The target is large ribosomal subunit protein uL16.

Target sequence: MLSPKRVKYRKVQKGKGNEKGVAQRGAQIAFGSFGIKTLDQGWITSRQIEAARVAVTRYMKREGQIWIRMFPDKPITKKPAEVRMGKGKGSPEYWVAPVKPGKILFEADGVPLEIAKEALRLAAQKLPVKTKFIVRRDYLEA

Starting binder: DEDEEDVEELIQHFLNWARHFAKADGMSPEDIKALSPRELFERLFAKLAAARDSETARYFLREAKRYYRKFLESQ

The two are predicted to dock like this:
């Protein structure tokens, strides 16, 4: 008879992007004066990260500096497991950065606020999540 | 200290990324656990350097090397 092992029942009813914990680091600006944070949970591909970085860099014309705060360290493979032979499983097709609401995605510095706000807005257009522009709490301009 | 906690977290992100690469290369979980942080960073450097069509991979290679140096200084 089918008797599933009575191990710790893991109630994993959530679909995508269910990472652990809420108090993850990276929810505050650490390097620059400006940034964007995600309002959504999701996966951001390495291609989307690159597109966003290019958008910021082109708008800022290599003035100032940017930081990428998300890491596309989750491999996504499309090869079926049954065709995997030899050493290793199928090669990853692409990589994604899992993000939770509140995660800082990009930071910028070395340019005026108006330039950073527009550059980061253009970057956000390349990303699959809603974002919010933020300013470092101790940024003093006046 | 405020930067040390962020530095430690970033070091761990890079180390975990290296472990994901090692797993994708077919290493067993036990062999991966035996890799030292230095070996993990070296594996990560090789993988990121090989991603020649990605400016983002070059960015992460520079960052990984910077945090590897910070890791060495903290040992």
């Amino acid at each position: 008879m089918l008797s599933p092992k009575r191990v710790k029942y893991r109630k994993v009813q959530k679909g995508k992007g269910n990472e652990k914990g809420v108090a993850q680091r990276g929810a505050q600006i650490a390097f620059g004066s400006f940034g964007i944070k995600t309002l959504d949970q999701g996966w951001i591909t390495s291609r989307q990260i690159e597109a966003a970085r290019v958008a910021v860099t082109r708008y800022m014309k290599r003035e100032g500096q940017i930081w990428i705060r998300m890491f596309p360290d989750k491999p996504i493979t499309k090869k079926p497991a049954e065709v995997r032979m030899g050493k290793g499983k199928g090669s990853p097709e692409y990589w994604v950065a899992p993000v939770k609401p509140g995660k800082i995605l990009f930071e910028a510095d070395g340019v005026p606020l108006e330039i950073a706000k527009e550059a980061l807005r253009l970057a956000a257009q390349k990303l699959p999540v809603k974002t919010k522009f933020i300013v470092r709490r101790d940024y003093l301009e006046a | 200290d405020e930067d040390e906690e962020d530095v430690e977290e970033l070091i761990q992100h890079f180390l975990n990324w290296a472990r994901h690469f090692a797993k994708a290369d077919g290493m067993s979980p036990e062999d991966i656990k035996a890799l030292s942080p230095r070996e993990l960073f070296e594996r990560l450097f090789a993988k990121l350097a090989a991603a020649r069509d990605s400016e983002t991979a070059r960015y992460f290679l520079r960052e990984a090397k910077r945090y590897y140096r910070k890791f060495l200084e903290s040992q």

All structures and outcomes here were computed, with changes in binding judged by a predicted score rather than by experiment.

## Variant 1

K23W/S54N was inferior to the starting design by the score. Binder K23, in helix 1, had made no steady contact, while loop residue S54 had hydrogen-bonded to target E50. The variant could not be placed reliably on the target, leaving the cause unclear.

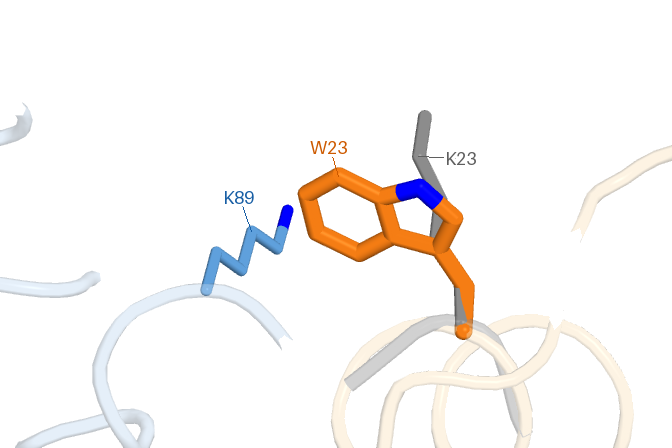
K23W near target K89, overlaid on the earlier pose, with the old side chain gray, the new orange and target residues blue. Only one of the repeated predictions is pictured each time, with dashes for its possible hydrogen bonds; a bond that most other predictions lack is treated as absent in the text.

## Variant 2

E55W/Y59V, both in helix 4, also scored as inferior. Binder E55 had formed a salt bridge with target R53, and Y59 had lain against target W67 and I68, hydrogen-bonding to the I68 backbone. No dependable pose emerged, but tryptophan lacks the charge and valine the reach for those roles.

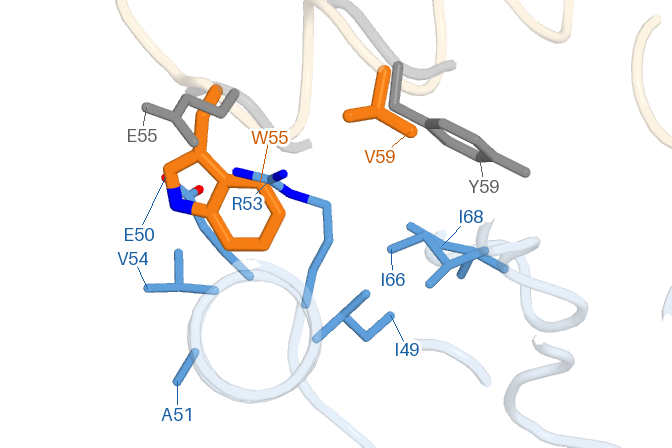
E55W/Y59V overlaid on the earlier pose, near target E50, R53 and I68.

## Variant 3

The score rated E55D/F60P inferior. Binder F60 had rested against target I68, F71 and P72. The new pose was uncertain; proline may have disrupted helix 4, and the shorter aspartate may have struggled to reach target R53.

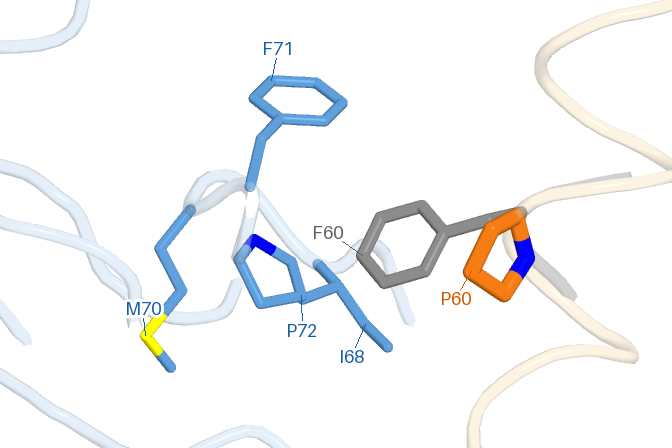
F60P overlaid on the earlier pose, beside target I68, F71 and P72.

## Variant 4

T56L/F60Y was superior by the score and became the running best. Binder T56 had touched only target E50, whereas leucine also reached S46 and I49. Y60 stayed against target F71 and P72 and added a hydrogen bond to the M70 backbone. Either the added nonpolar surface or the hydroxyl could have helped.

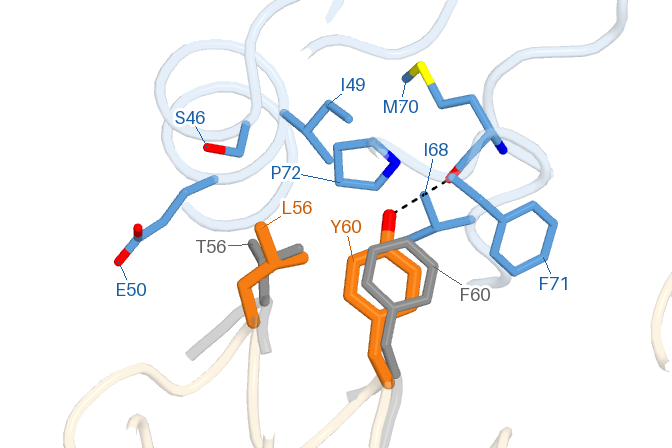
T56L/F60Y among target S46, I49, E50, M70, F71 and P72.

## Variant 5

E5Q/R66E proved inferior to the running best. Binder E5 and R66 had only grazed target R25 and F31, respectively, and neither replacement held a contact. Elsewhere, binder E2 left target F31 while D6 gained A30. These small changes offered no clear explanation.

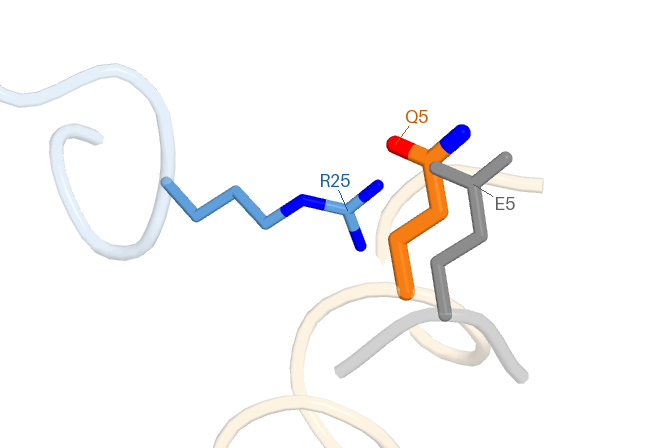
E5Q beside target R25.

## Variant 6

With L10E/Y60F, the score was inferior. Binder E10, in helix 1, still touched target F71 and gained a salt bridge with R69, but F60 could not hydrogen-bond to the M70 backbone, and the pose shifted. The lost bond or a charge beside an aromatic ring may have outweighed the new pairing.

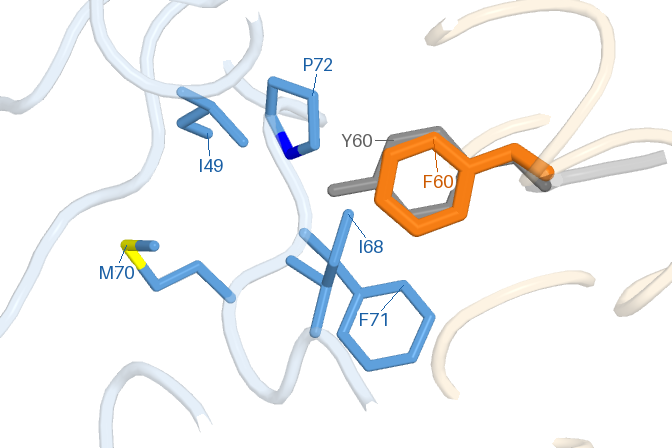
Y60F near target I68, M70, F71 and P72.

## Variant 7

A24V/Y60H came out inferior. Binder A24 had sat against target P92, and Y60 against F71 and P72. No trustworthy pose was found. Branched valine may have crowded its site, or histidine may have been too short to replace tyrosine.

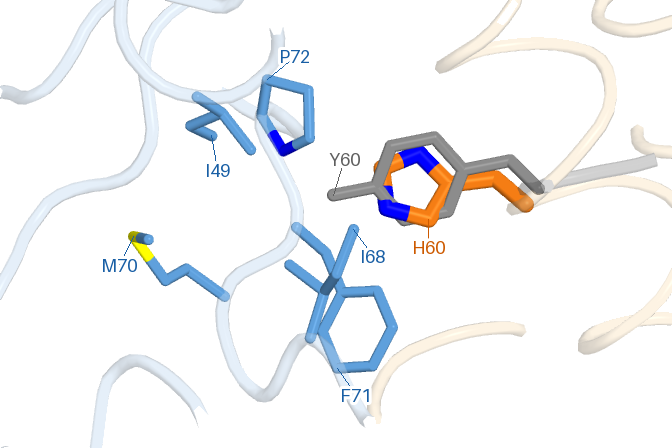
Y60H near target M70, F71 and P72.

## Variant 8

E5Q/S28D scored level with the running best and was not kept. Binder Q5 now lay against target R25 and W17 gained target W95, while loop position 28 still made no steady contact. E5Q thus seemed tolerable, casting suspicion on R66E in variant 5.

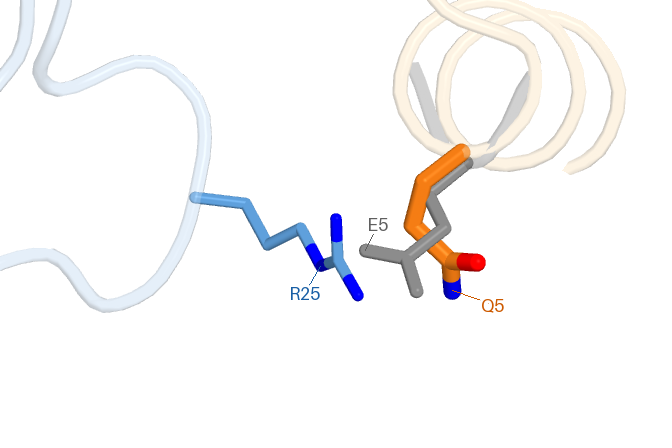
E5Q next to target R25.

## Variant 9

H13G/E55S earned a superior score and was carried forward. Glycine gave up most of binder H13's contact with target F71, and S55 exchanged the salt bridge to target R53 for hydrogen bonds to E50 and R53. The pose shifted, bringing binder D6 to target A30, Y59 to R53, and E9 into a salt bridge with R69. Smaller side chains may have let the binder settle better.

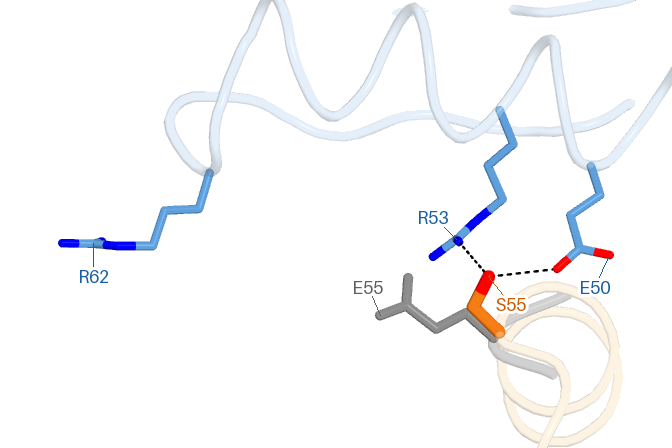
E55S with target E50 and R53.

## Variant 10

E2F/E63Y made little difference to the score and was set aside. Binder F2 met target F31, as glutamate had. Y63 replaced a faint contact with target W67 by hydrogen bonds to Q65 and the I66 backbone, but binder H20 lost its bond to the target D73 backbone. Gains and losses may have cancelled.

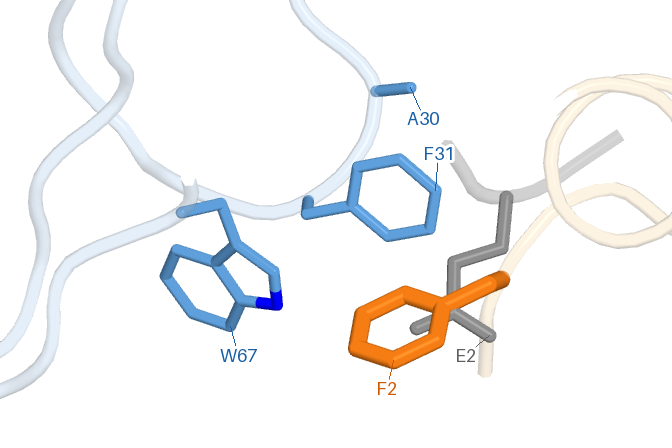
E2F near target A30, F31 and W67.

## Variant 11

D3P was far superior by the score and joined the running best. In the binder's N-terminal loop, aspartate had made no lasting contact, whereas proline rested on target A30. This lone mutation probably helped by matching one small nonpolar group to another, and perhaps by stiffening the approach to helix 1.

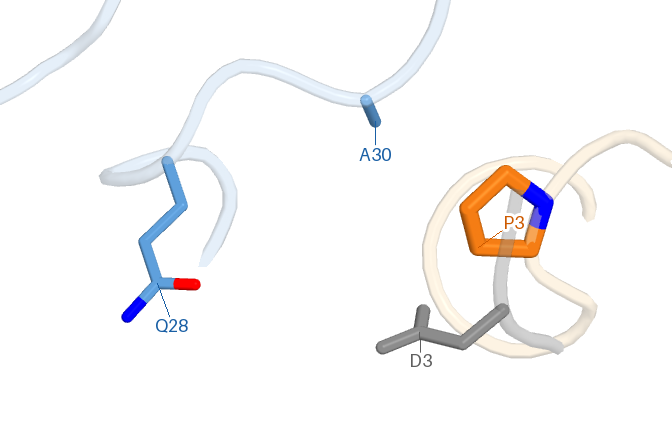
D3P beside target Q28 and A30.

## Variant 12

F14W was far inferior by the score. Both rings at this helix 1 position contacted target F71, but with tryptophan present, binder Y60 lost its own contact with F71. The larger ring probably crowded a site shared by the two helices.

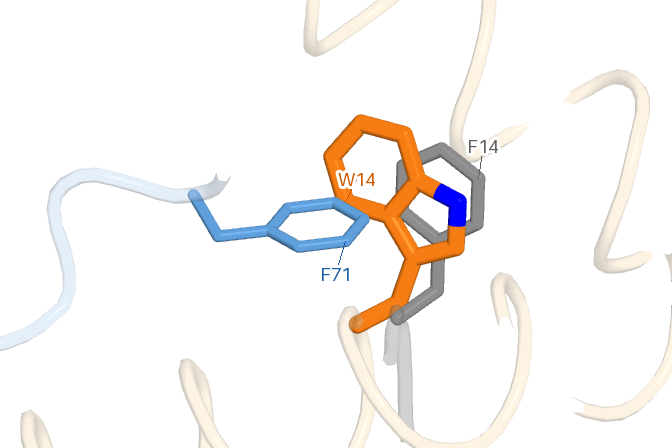
F14W against target F71.

## Variant 13

The score found D53K/E63Q superior, and both mutations were kept. Binder loop position 53 had no steady target contact before or after, and Q63 lost glutamate's slight touch on target W67. The contacts did not account for the gain.

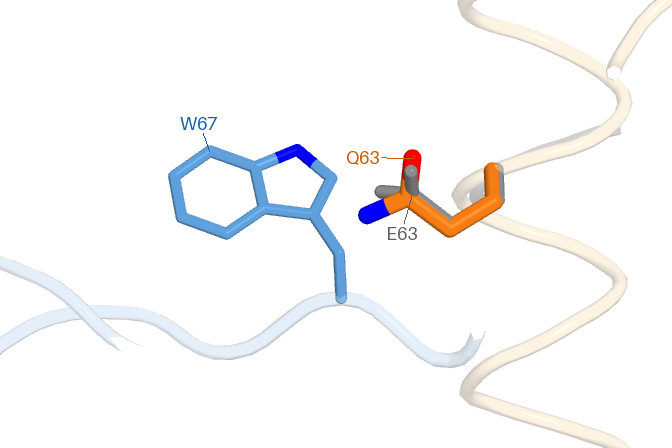
E63Q near target W67.

## Variant 14

L56Y/Y60F gave a far inferior score. Binder Y56 retained target S46 and E50 but lost I49. F60 preserved the ring contacts while giving up the hydrogen bond to the target M70 backbone. Both gains of variant 4 were thus undone together.

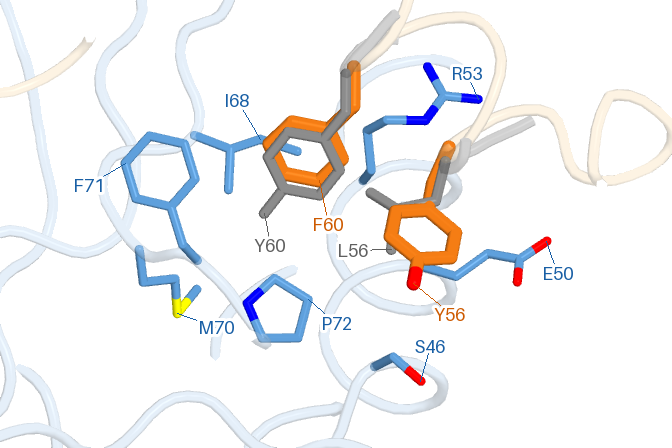
L56Y/Y60F among target S46, E50, M70, F71 and P72.

## Variant 15

F14M/L56W was likewise far inferior. Binder M14 still touched target F71. W56 added a hydrogen bond to target E50 but lost I49, and binder Y59 came away from target W67. The bulky ring may have fitted poorly, though methionine could share the blame.

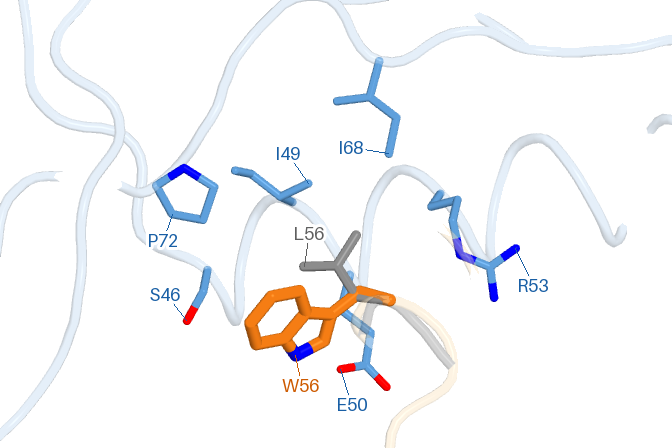
L56W near target S46, I49 and E50.

## Variant 16

For E2D/L56Y, the score was far inferior. Binder D2 kept its contact with target F31, while Y56 again missed I49. Binder Y59 lost target W67, and H20 its bond to the D73 backbone. Three variants with different companion mutations now suggested that position 56 suited leucine better than a large aromatic.

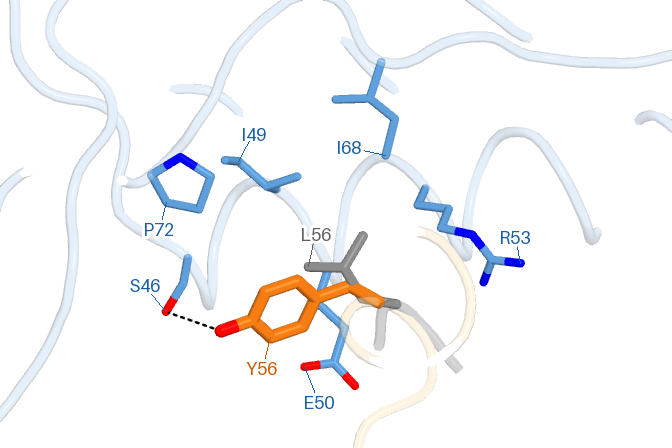
L56Y near target S46, I49 and E50.

## Variant 17

D6N/Y59M scored as far inferior. Neutral N6 kept target A30 but lost F31 and the salt bridge to R69. Binder M59 traded target W67 for I66 and lacked tyrosine's hydrogen bond to the I68 backbone. Binder Q63 bonded there instead, but P3, E9 and S54 each lost a contact, suggesting that both ends of the interface suffered.

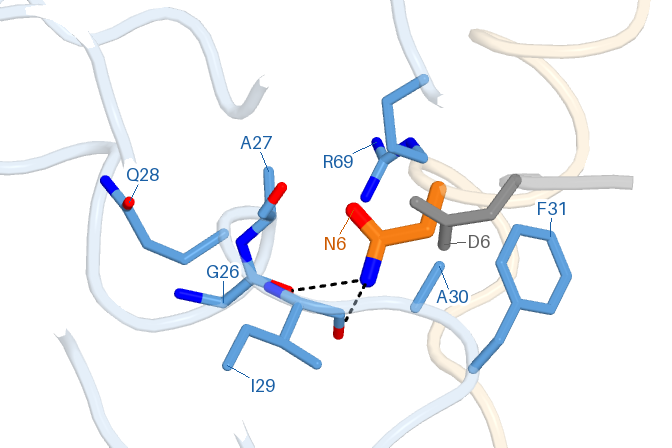
D6N near target A30, F31 and R69.

## Variant 18

W17F/Y59W was far inferior to the running best. Both new rings kept their predecessors' neighbours, but binder F17 lost the hydrogen bond to the target P72 backbone, and W59 the one to the I68 backbone. Binder P3 also left target A30, and E9 lost its salt bridge to K103. Aromatic packing alone was apparently insufficient.

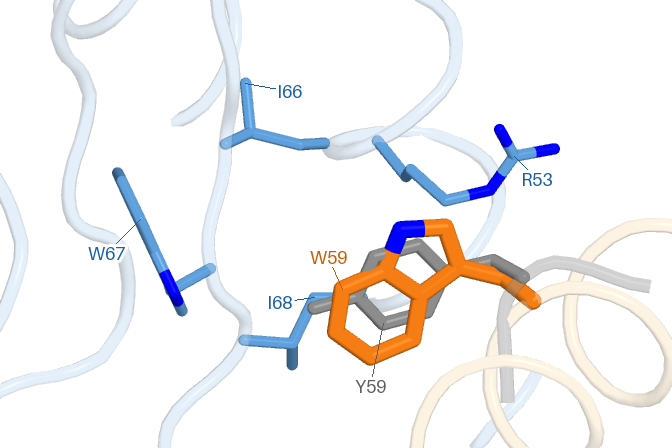
Y59W among target R53, W67 and I68.

## The resulting design

Variant 13 was the overall best, carrying D3P/H13G/D53K/E55S/T56L/F60Y/E63Q. It was far superior to the start by the score, and its interface was predicted with confidence.

Final binder: DEPEEDVEELIQGFLNWARHFAKADGMSPEDIKALSPRELFERLFAKLAAARKSSLARYYLRQAKRYYRKFLESQ

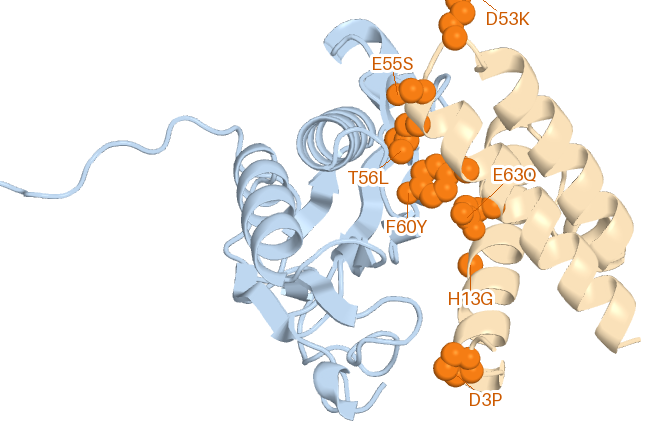
The final complex, with the target pale blue, the binder pale orange and the mutated side chains as orange spheres.

## What the target wants

The predictions favored snug nonpolar packing around target F71, supplied by binder L10, F14, W17 and Y60. They also favored aromatics able to hydrogen-bond to the target backbone: binder W17 to P72, Y59 to I68 and Y60 to M70. Binder H20, F21 and A24 covered target W95, though their roles were little tested.

Near the target's helix, the preferred binder residues were leucine at 56, reaching I49, and serines at 54 and 55, bonding to E50. At the binder's N-terminal end, the models favored proline at 3 against target A30, with acidic D6 and E9 facing target R69 and, for E9, also K103.

The predictions disfavored tryptophan at binder position 14, large aromatics at 56, and replacements that removed the backbone hydrogen bonds at 17, 59 or 60. Only D3P and F14W were tested alone, so the other preferences remain inferences from paired mutations.